The starting design was a nanobody (VHH) modeled against a bacterial acyl carrier protein.

Target: MQTIKQFFINIDRADIDENSKNLLSDDIIDSIDIMALVSEIEKYYKKPLDAKYIIAENFESFENIKKMIEQAMQ

Starting design: QGQLVESGGGLVQPGGSLRLSCADAGSGSRTLAMGWYRQAPGKERELVARISRSGGIRYADFVKGRFTISRDNAKSTLYLQMNSLKPEDTAMYYCAKVVEDEDGQLKLYWGQGTRVTVSA

A model of the two together, with the target as the first chain:
């Protein structure tokens, strides 16, 4: 969770924390935020994030992002 | 991608103004957001401003108050009004859009860019 918090900080969204939910569904973030997060994740793990994971559901919470990373970045 | 075409760049003196345009000739895909990015020589591409499908607008901290993003839906055109230009604004400016395809995958598309040079 601290790594994911740092991703949000790096995209100038330090206002978002692990208790935030329905991030895209409630317009707390937008799809450009999602693509910026993808870039931060790829930079951190030094590996492309497969396009099949770049769907809105995977970015709705810190828990969803964590589960996606575990599946994609093993 | 040949669907986004930027124009309006040029050479301008410090303190001057430019208006960038981005024509979105493509259609049929669900566009979720559009934005302007810039890349100066030797630097990474960075977000300048964005507007979501719902109309929510955000600016990077460095441009807040000087630039205005807008969209003309009838013309399928995104604009960036740039005022009070500084030499550090010198860069290639790119239009971008995020679309959702039929599989729900989000994709970021880029235009070819328009050059802005701010120099005495």
């Amino acid at each position: 969770m601290q790594t994911i918090k740092q991703f949000f900080i790096n995209i100038d969204r330090a206002d978002i924390d692990e208790n935030s939910k329905n991030l895209l569904s409630d317009d707390i973030i937008d799809s450009i935020d999602i693509m910026a997060l993808v870039s931060e994740i790829e930079k951190y793990y030094k590996k492309p994030l497969d396009a099949k994971y770049i769907i809105a559901e995977n970015f709705e919470s810190f828990e969803n992002i964590k589960k996606m990373i575990e599946q994609a970045m093993q | 991608q040949g669907q986004l075409v930027e124009s309006g760049g040029g050479l301008v003196q410090p303190g001057g103004s430019l208006r960038l345009s981005c024509a979105d000739a493509g259609s049929g895909s669900r566009t979720l957001a559009m934005g302007w990015y810039r890349q100066a020589p030797g630097k990474e591409r960075e977000l300048v401003a964005r507007i979501s499908r719902s109309g929510g607008i955000r600016y990077a901290d460095f441009v807040k108050g000087r630039f205005t993003i807008s969209r003309d839906n009838a013309k399928s055109t995104l604009y960036l009004q740039m005022n009070s230009l500084k030499p550090e604004d010198t860069a290639m400016y790119y239009c971008a859009k995020v679309v959702e395809d039929e599989d729900g995958q989000l994709k970021l598309y880029w235009g070819q860019g328009t050059r802005v040079t701010v120099s005495a």

Every structure and binding outcome here was computed, not measured. Numbering is sequential along each chain and follows no antibody scheme.

All three binding loops met the target around its S31–M35 helical stretch. In CDR1, L32 rested on target S31 and A33 on target I32. In CDR2, R50 formed salt bridges with target D30 and D33, while R58 paired with target D33 beside the like-charged target R13. In CDR3, V98 covered target S31, I32 and M35, Q105 met target A51, and L108 met target M35. Binder L106 lay against target I34 and I54, sharing a backbone hydrogen bond with the latter. This design was the first baseline, the best so far, from which mutants were made.

## Mutant 1

The modeled complex suggested that L32I/A33V/G104N greatly loosened binding relative to the baseline. No reliable pose emerged. The β-branched CDR1 replacements may have crowded target S31 and I32, though their effects could not be separated from G104N.

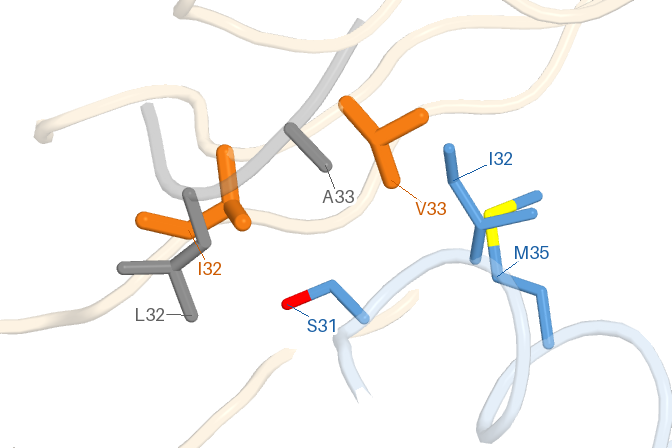
Binder A33V and L32I (old side chains gray, new orange) near target S31, I32 and M35 (blue). In every panel, a dashed line is a polar contact in that particular model; only those that persist from model to model count as bonds in the text.

## Mutant 2

Once L32Y/Q105P/L106H was introduced, the nanobody became a much weaker predicted binder. Its placement was uncertain. Histidine may have suited the nonpolar target I34 and I54 poorly, and proline could have strained the neighboring backbone hydrogen bond.

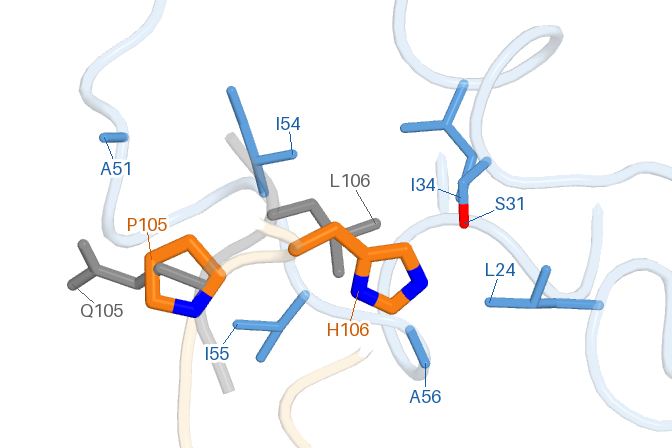
Binder L106H and Q105P with target I34, A51 and I54.

## Mutant 3

With L32V/A33V/R58Q in place, the binder was predicted to fall far below the baseline. It had no convincing pose. Glutamine could not retain the salt bridge to target D33, and the CDR1 side chains on target S31 and I32 changed too.

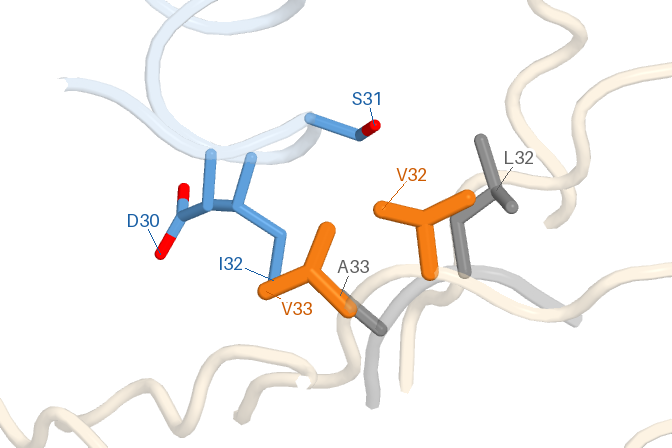
Binder A33V and L32V with target D30, S31 and I32.

## Mutant 4

Versus the baseline, L32T/R50M/G104I was predicted to bind worse. Its contacts were unresolved, but methionine lacked the charge that had paired R50 with target D30 and D33, one plausible cost among the three changes.

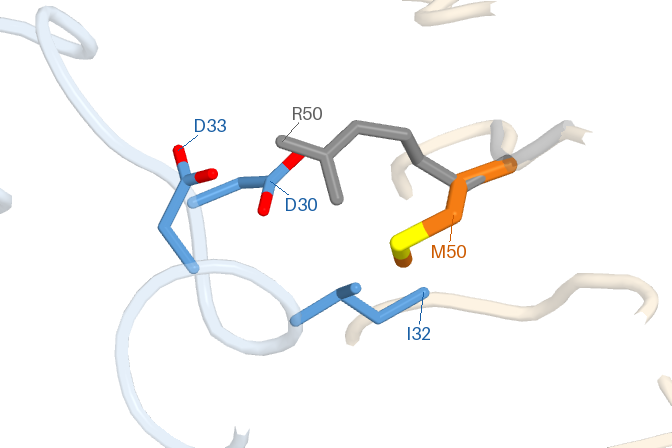
Binder R50M, overlaid on the baseline pose, with target D30, I32 and D33.

## Mutant 5

L32V/A33V/G35S was annotated as strongly reducing predicted affinity. Binder A33 had leaned on target I32, which G35 only grazed. Enlarging both may have left too little room, although no dependable pose confirmed this.

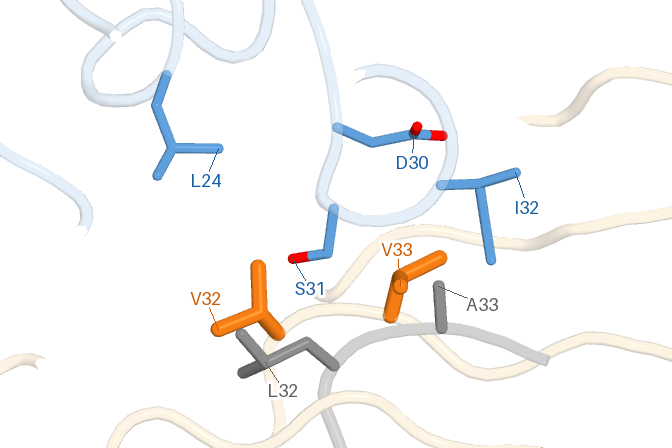
Binder A33V and L32V beside target L24, S31 and I32.

## Mutant 6

The modeled interaction between the target and G28S/T31I/L32Y suffered badly. Of these binder positions, only 32 had made steady contact, with target S31. Tyrosine was perhaps too bulky there, but the mutant's pose was unsettled.

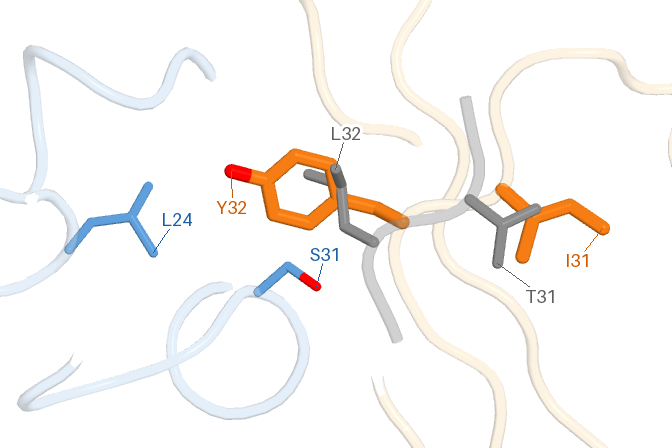
Binder L32Y and T31I with target L24 and S31.

## Mutant 7

Modeling suggested that A33H/R50N/L106V loosened binding sharply. No clear pose remained. The mutations added bulk against target I32, removed the charge facing target D30 and D33, and shortened the side chain on target I34. Any of these could have contributed.

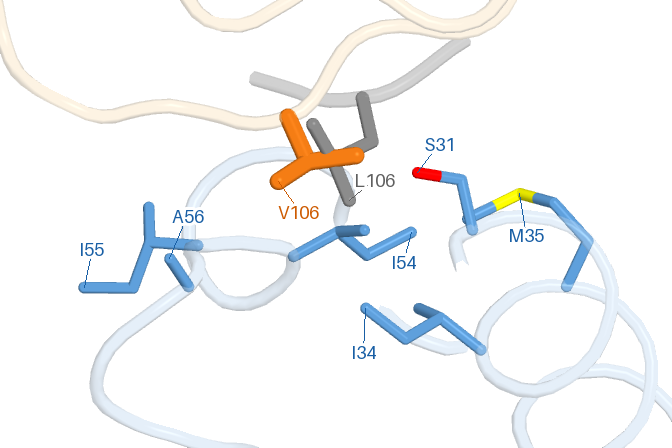
Binder L106V with target I34, M35 and I54.

## Mutant 8

Once L32Y/A33Q/L106W was introduced, predicted binding became far weaker. All three side chains grew where the originals already touched target S31, I32, I34 and I54. Crowding seemed plausible, though the new arrangement was undetermined.

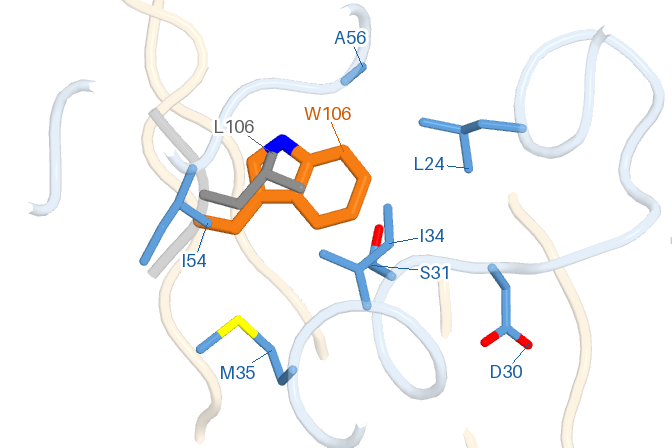
Binder L106W with target S31, I34 and I54.

## Mutant 9

With R58L alone, the binder was expected to underperform the baseline by a wide margin. It lacked a trustworthy pose. Losing the salt bridge to target D33 apparently outweighed any relief from repulsion by target R13.

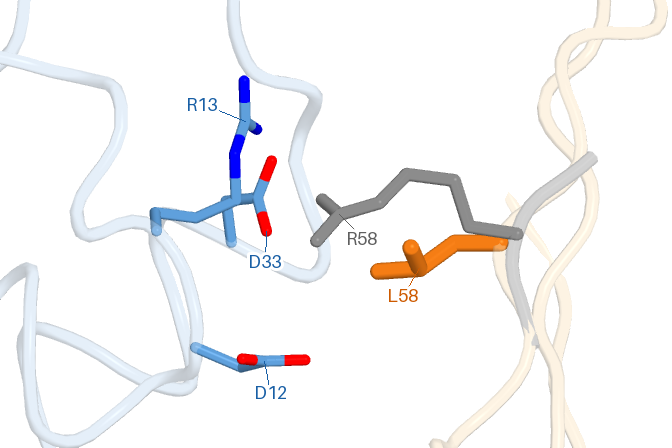
Binder R58L, overlaid on the baseline pose, with target D12, R13 and D33.

## Mutant 10

Versus the baseline, S52G/G104S/L108V bound far worse in the prediction. Binder S52 had only brushed target D30, as G104 had target I54 and I55. Valine may have fallen short of target M35, but without a firm pose the cause stayed open.

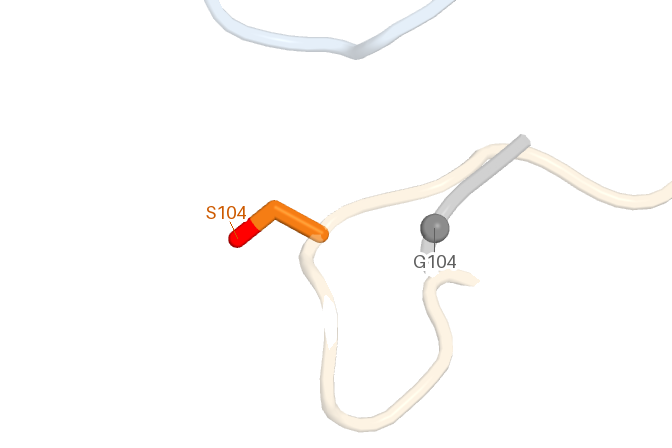
Binder G104S, with no target residue close enough to draw.

## Mutant 11

The computed annotation for G56I was strongly affinity-reducing. The glycine had no steady target contact and the mutant could not be placed reliably, so contacts did not explain the loss.

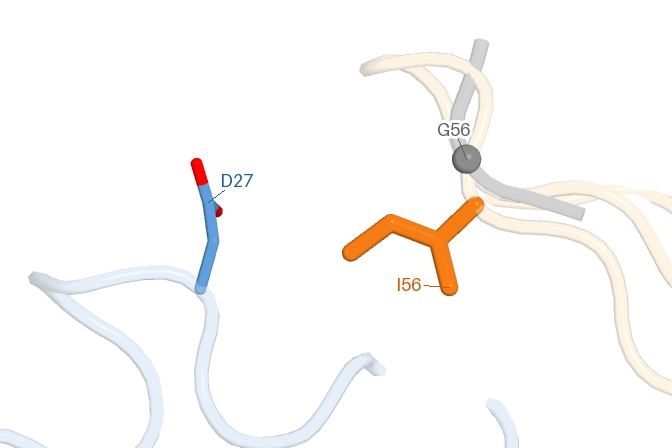
Binder G56I with target D27.

## Mutant 12

The predicted interaction between the target and L106E suffered severely. The pose was uncertain, but putting a carboxylate where leucine had met target I34 and I54 probably cost hydrophobic packing. Burying an unpaired charge is also generally unfavorable.

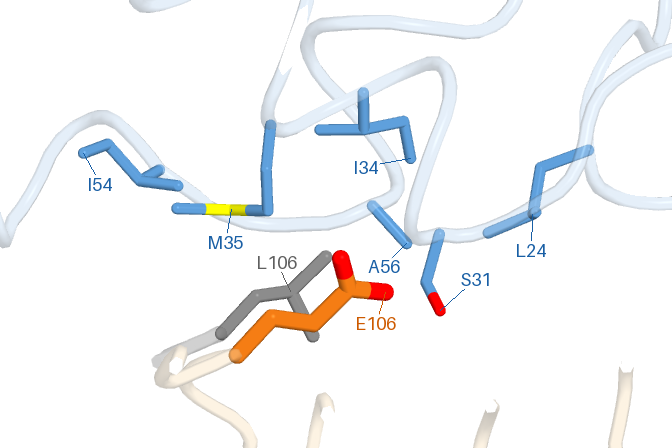
Binder L106E, overlaid on the baseline pose, with target I34, M35 and I54.

## Mutant 13

The model suggested that R58K greatly loosened binding. Lysine kept the positive charge yet gave no reliable pose. Arginine's longer reach or flat guanidinium group may therefore have mattered in pairing with target D33 and lying against target R13.

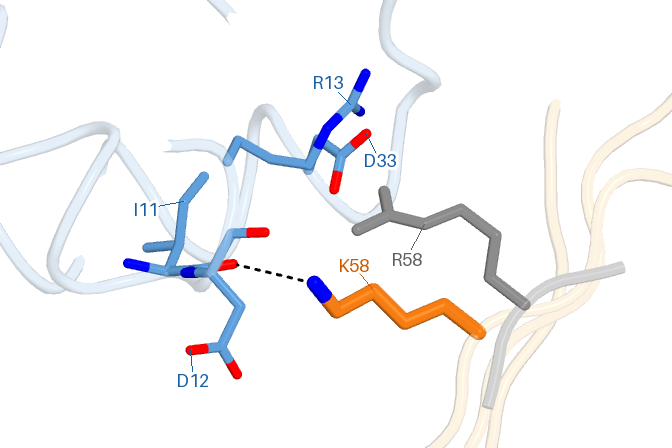
Binder R58K with target D12, R13 and D33.

## Mutant 14

Once R50H/G104Y/Q105K was introduced, the nanobody became a far weaker binder in the model. Its orientation was unresolved. Histidine, shorter and mostly neutral, probably could not bridge target D30 and D33, though the CDR3 mutations may also have hurt.

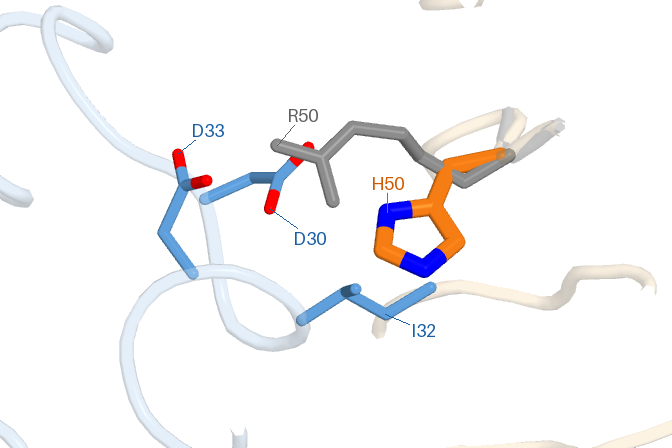
Binder R50H, overlaid on the baseline pose, with target D30, I32 and D33.

## Mutant 15

With D103Y in place, the binder was predicted to outbind the baseline. Neither residue at this CDR3 position touched the target steadily, so direct contacts did not explain the gain. Binder R50 no longer sat close to the like-charged target R13, hinting at an indirect easing of repulsion. D103Y was carried into the new baseline.

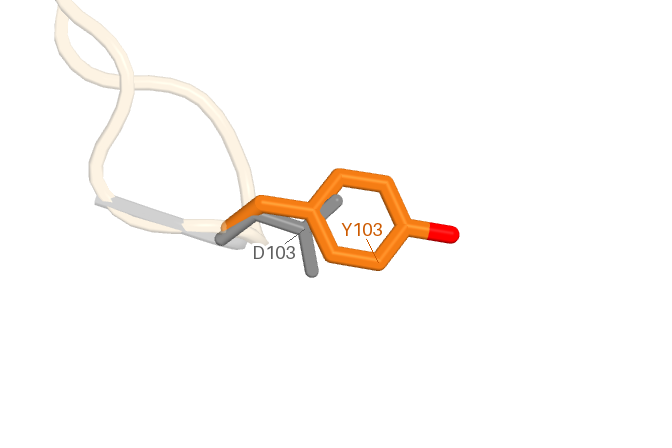
Binder D103Y, with no target residue near enough to show.

## Mutant 16

Versus the new baseline, M34I/R50E/L108T was computed to bind far worse. No credible pose formed. Glutamate probably repelled target D30 and D33, which arginine had attracted, and threonine offered target M35 less nonpolar surface. Binder M34 had only skimmed target I32.

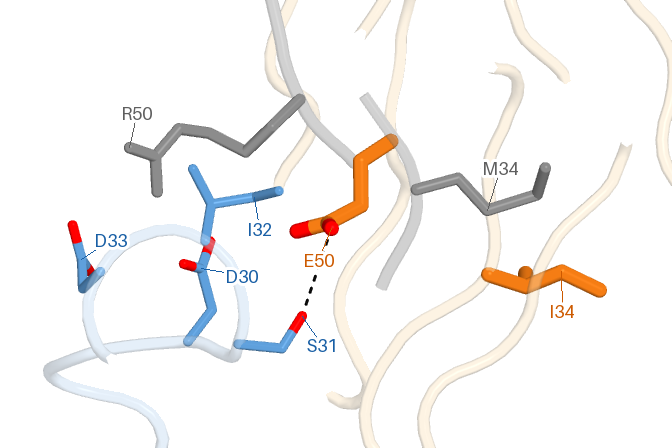
Binder R50E and M34I with target D30, I32 and D33.

## Mutant 17

A33R/S52H/L108V was annotated as greatly lowering predicted affinity. Larger side chains may have crowded target I32 and D30, while valine offered less reach toward target M35. The pose was too uncertain to distinguish these possibilities.

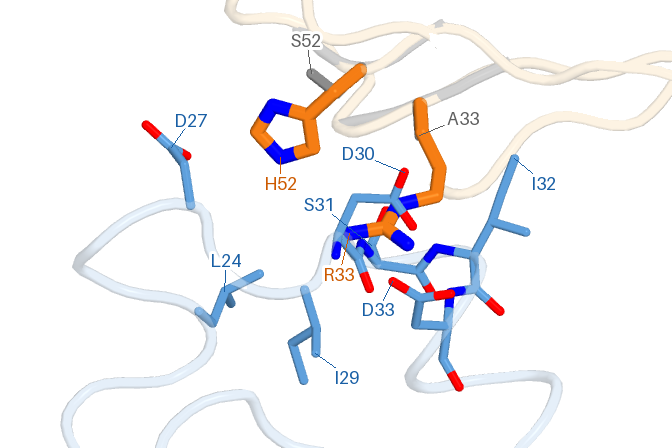
Binder A33R and S52H, overlaid on the baseline pose, with target D30, S31 and I32.

## Mutant 18

The modeled interaction between the target and L32N/S54R/L108M benefited. Binder N32 kept leucine's contact with target S31 and added a hydrogen bond, an amide being a natural partner for serine. Where binder S54 had scarcely reached target D27, R54 lay against it and formed a salt bridge. Binder M108 preserved the contact with target M35.

Elsewhere, R58 lost its salt bridge to target D33 and L106 its packing against target I54. The new polar contacts may have outweighed those losses, though no single mutation could be credited. All three joined the baseline.

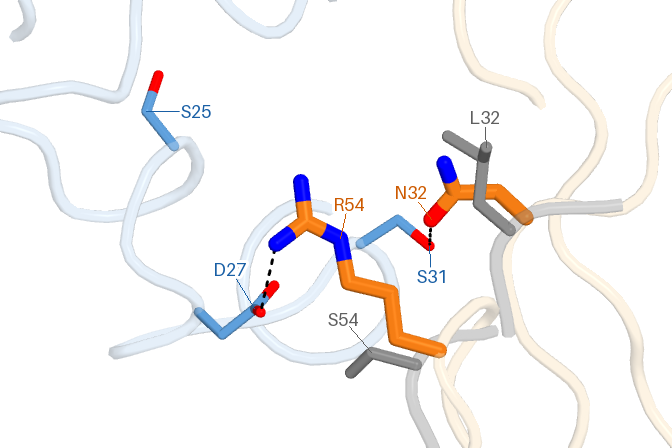
Binder L32N and S54R with target S25, D27 and S31.

## Mutant 19

The modeled complex suggested that A33S/R54S/G56I tightened binding relative to that baseline. Binder S33 stayed against target I32 and gained hydrogen bonds with target S31, involving both backbone and side chains. Serine was presumably small enough to add a hydroxyl without crowding. Returning binder position 54 to serine exchanged the salt bridge with target D27 for a hydrogen bond, while I56 now rested on that same aspartate.

G56I alone had been strongly unfavorable in the starting design, so either its effect depended on its neighbors or the other changes compensated for it. All three mutations were kept.

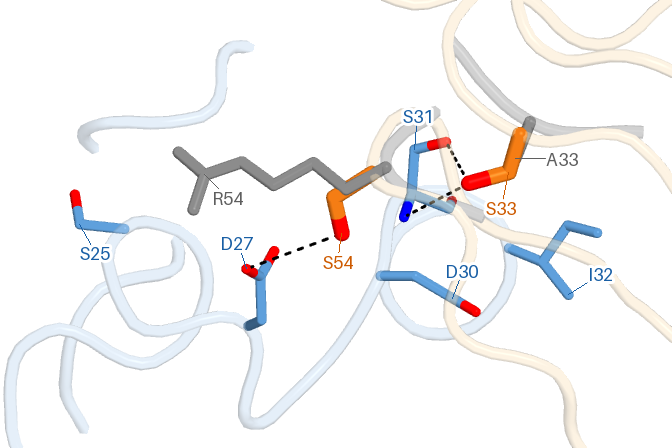
Binder A33S and R54S with target D27, S31 and I32.

## Best design and target preferences

Mutant 19 ranked highest in the series, with predicted binding far better than the start. Its net mutations were L32N/A33S/G56I/D103Y/L108M, and its interface was modeled with confidence.

Final design: QGQLVESGGGLVQPGGSLRLSCADAGSGSRTNSMGWYRQAPGKERELVARISRSGIIRYADFVKGRFTISRDNAKSTLYLQMNSLKPEDTAMYYCAKVVEDEYGQLKMYWGQGTRVTVSA

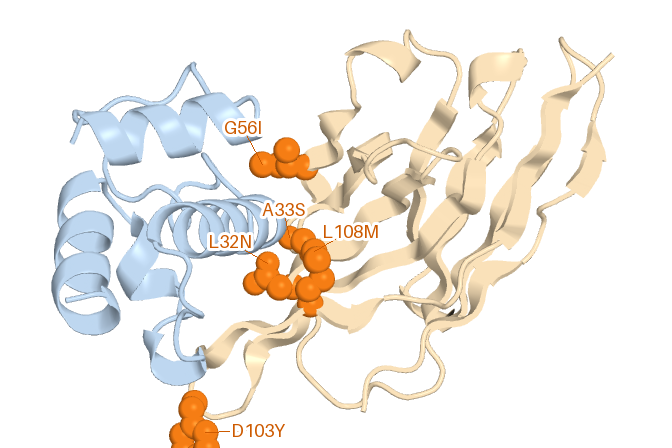
The final complex, with the target pale blue, the binder pale orange and side chains that differ from the start as orange spheres.

The predictions favored compact hydrogen-bonding residues facing target S31 and I32, namely asparagine at binder position 32 and serine at 33. In CDR2 they favored R50 against target D30 and D33, and R58 beside target R13, where even lysine had been a poor substitute in the starting design. Target D27 was served by a polar partner at binder position 54, joined by I56 in the final setting. In CDR3, the nonpolar V98, L106 and M108 covered target I32, I34 and M35, with the L106 backbone bonded to target I54. Binder Y103 was favored without a steady contact.

The predictions argued against replacing R58 or putting negative charge at binder position 106. Mutants that removed R50, placed anything larger than serine at 33, or shortened 108 also fared poorly, although those changes were only tested in combinations.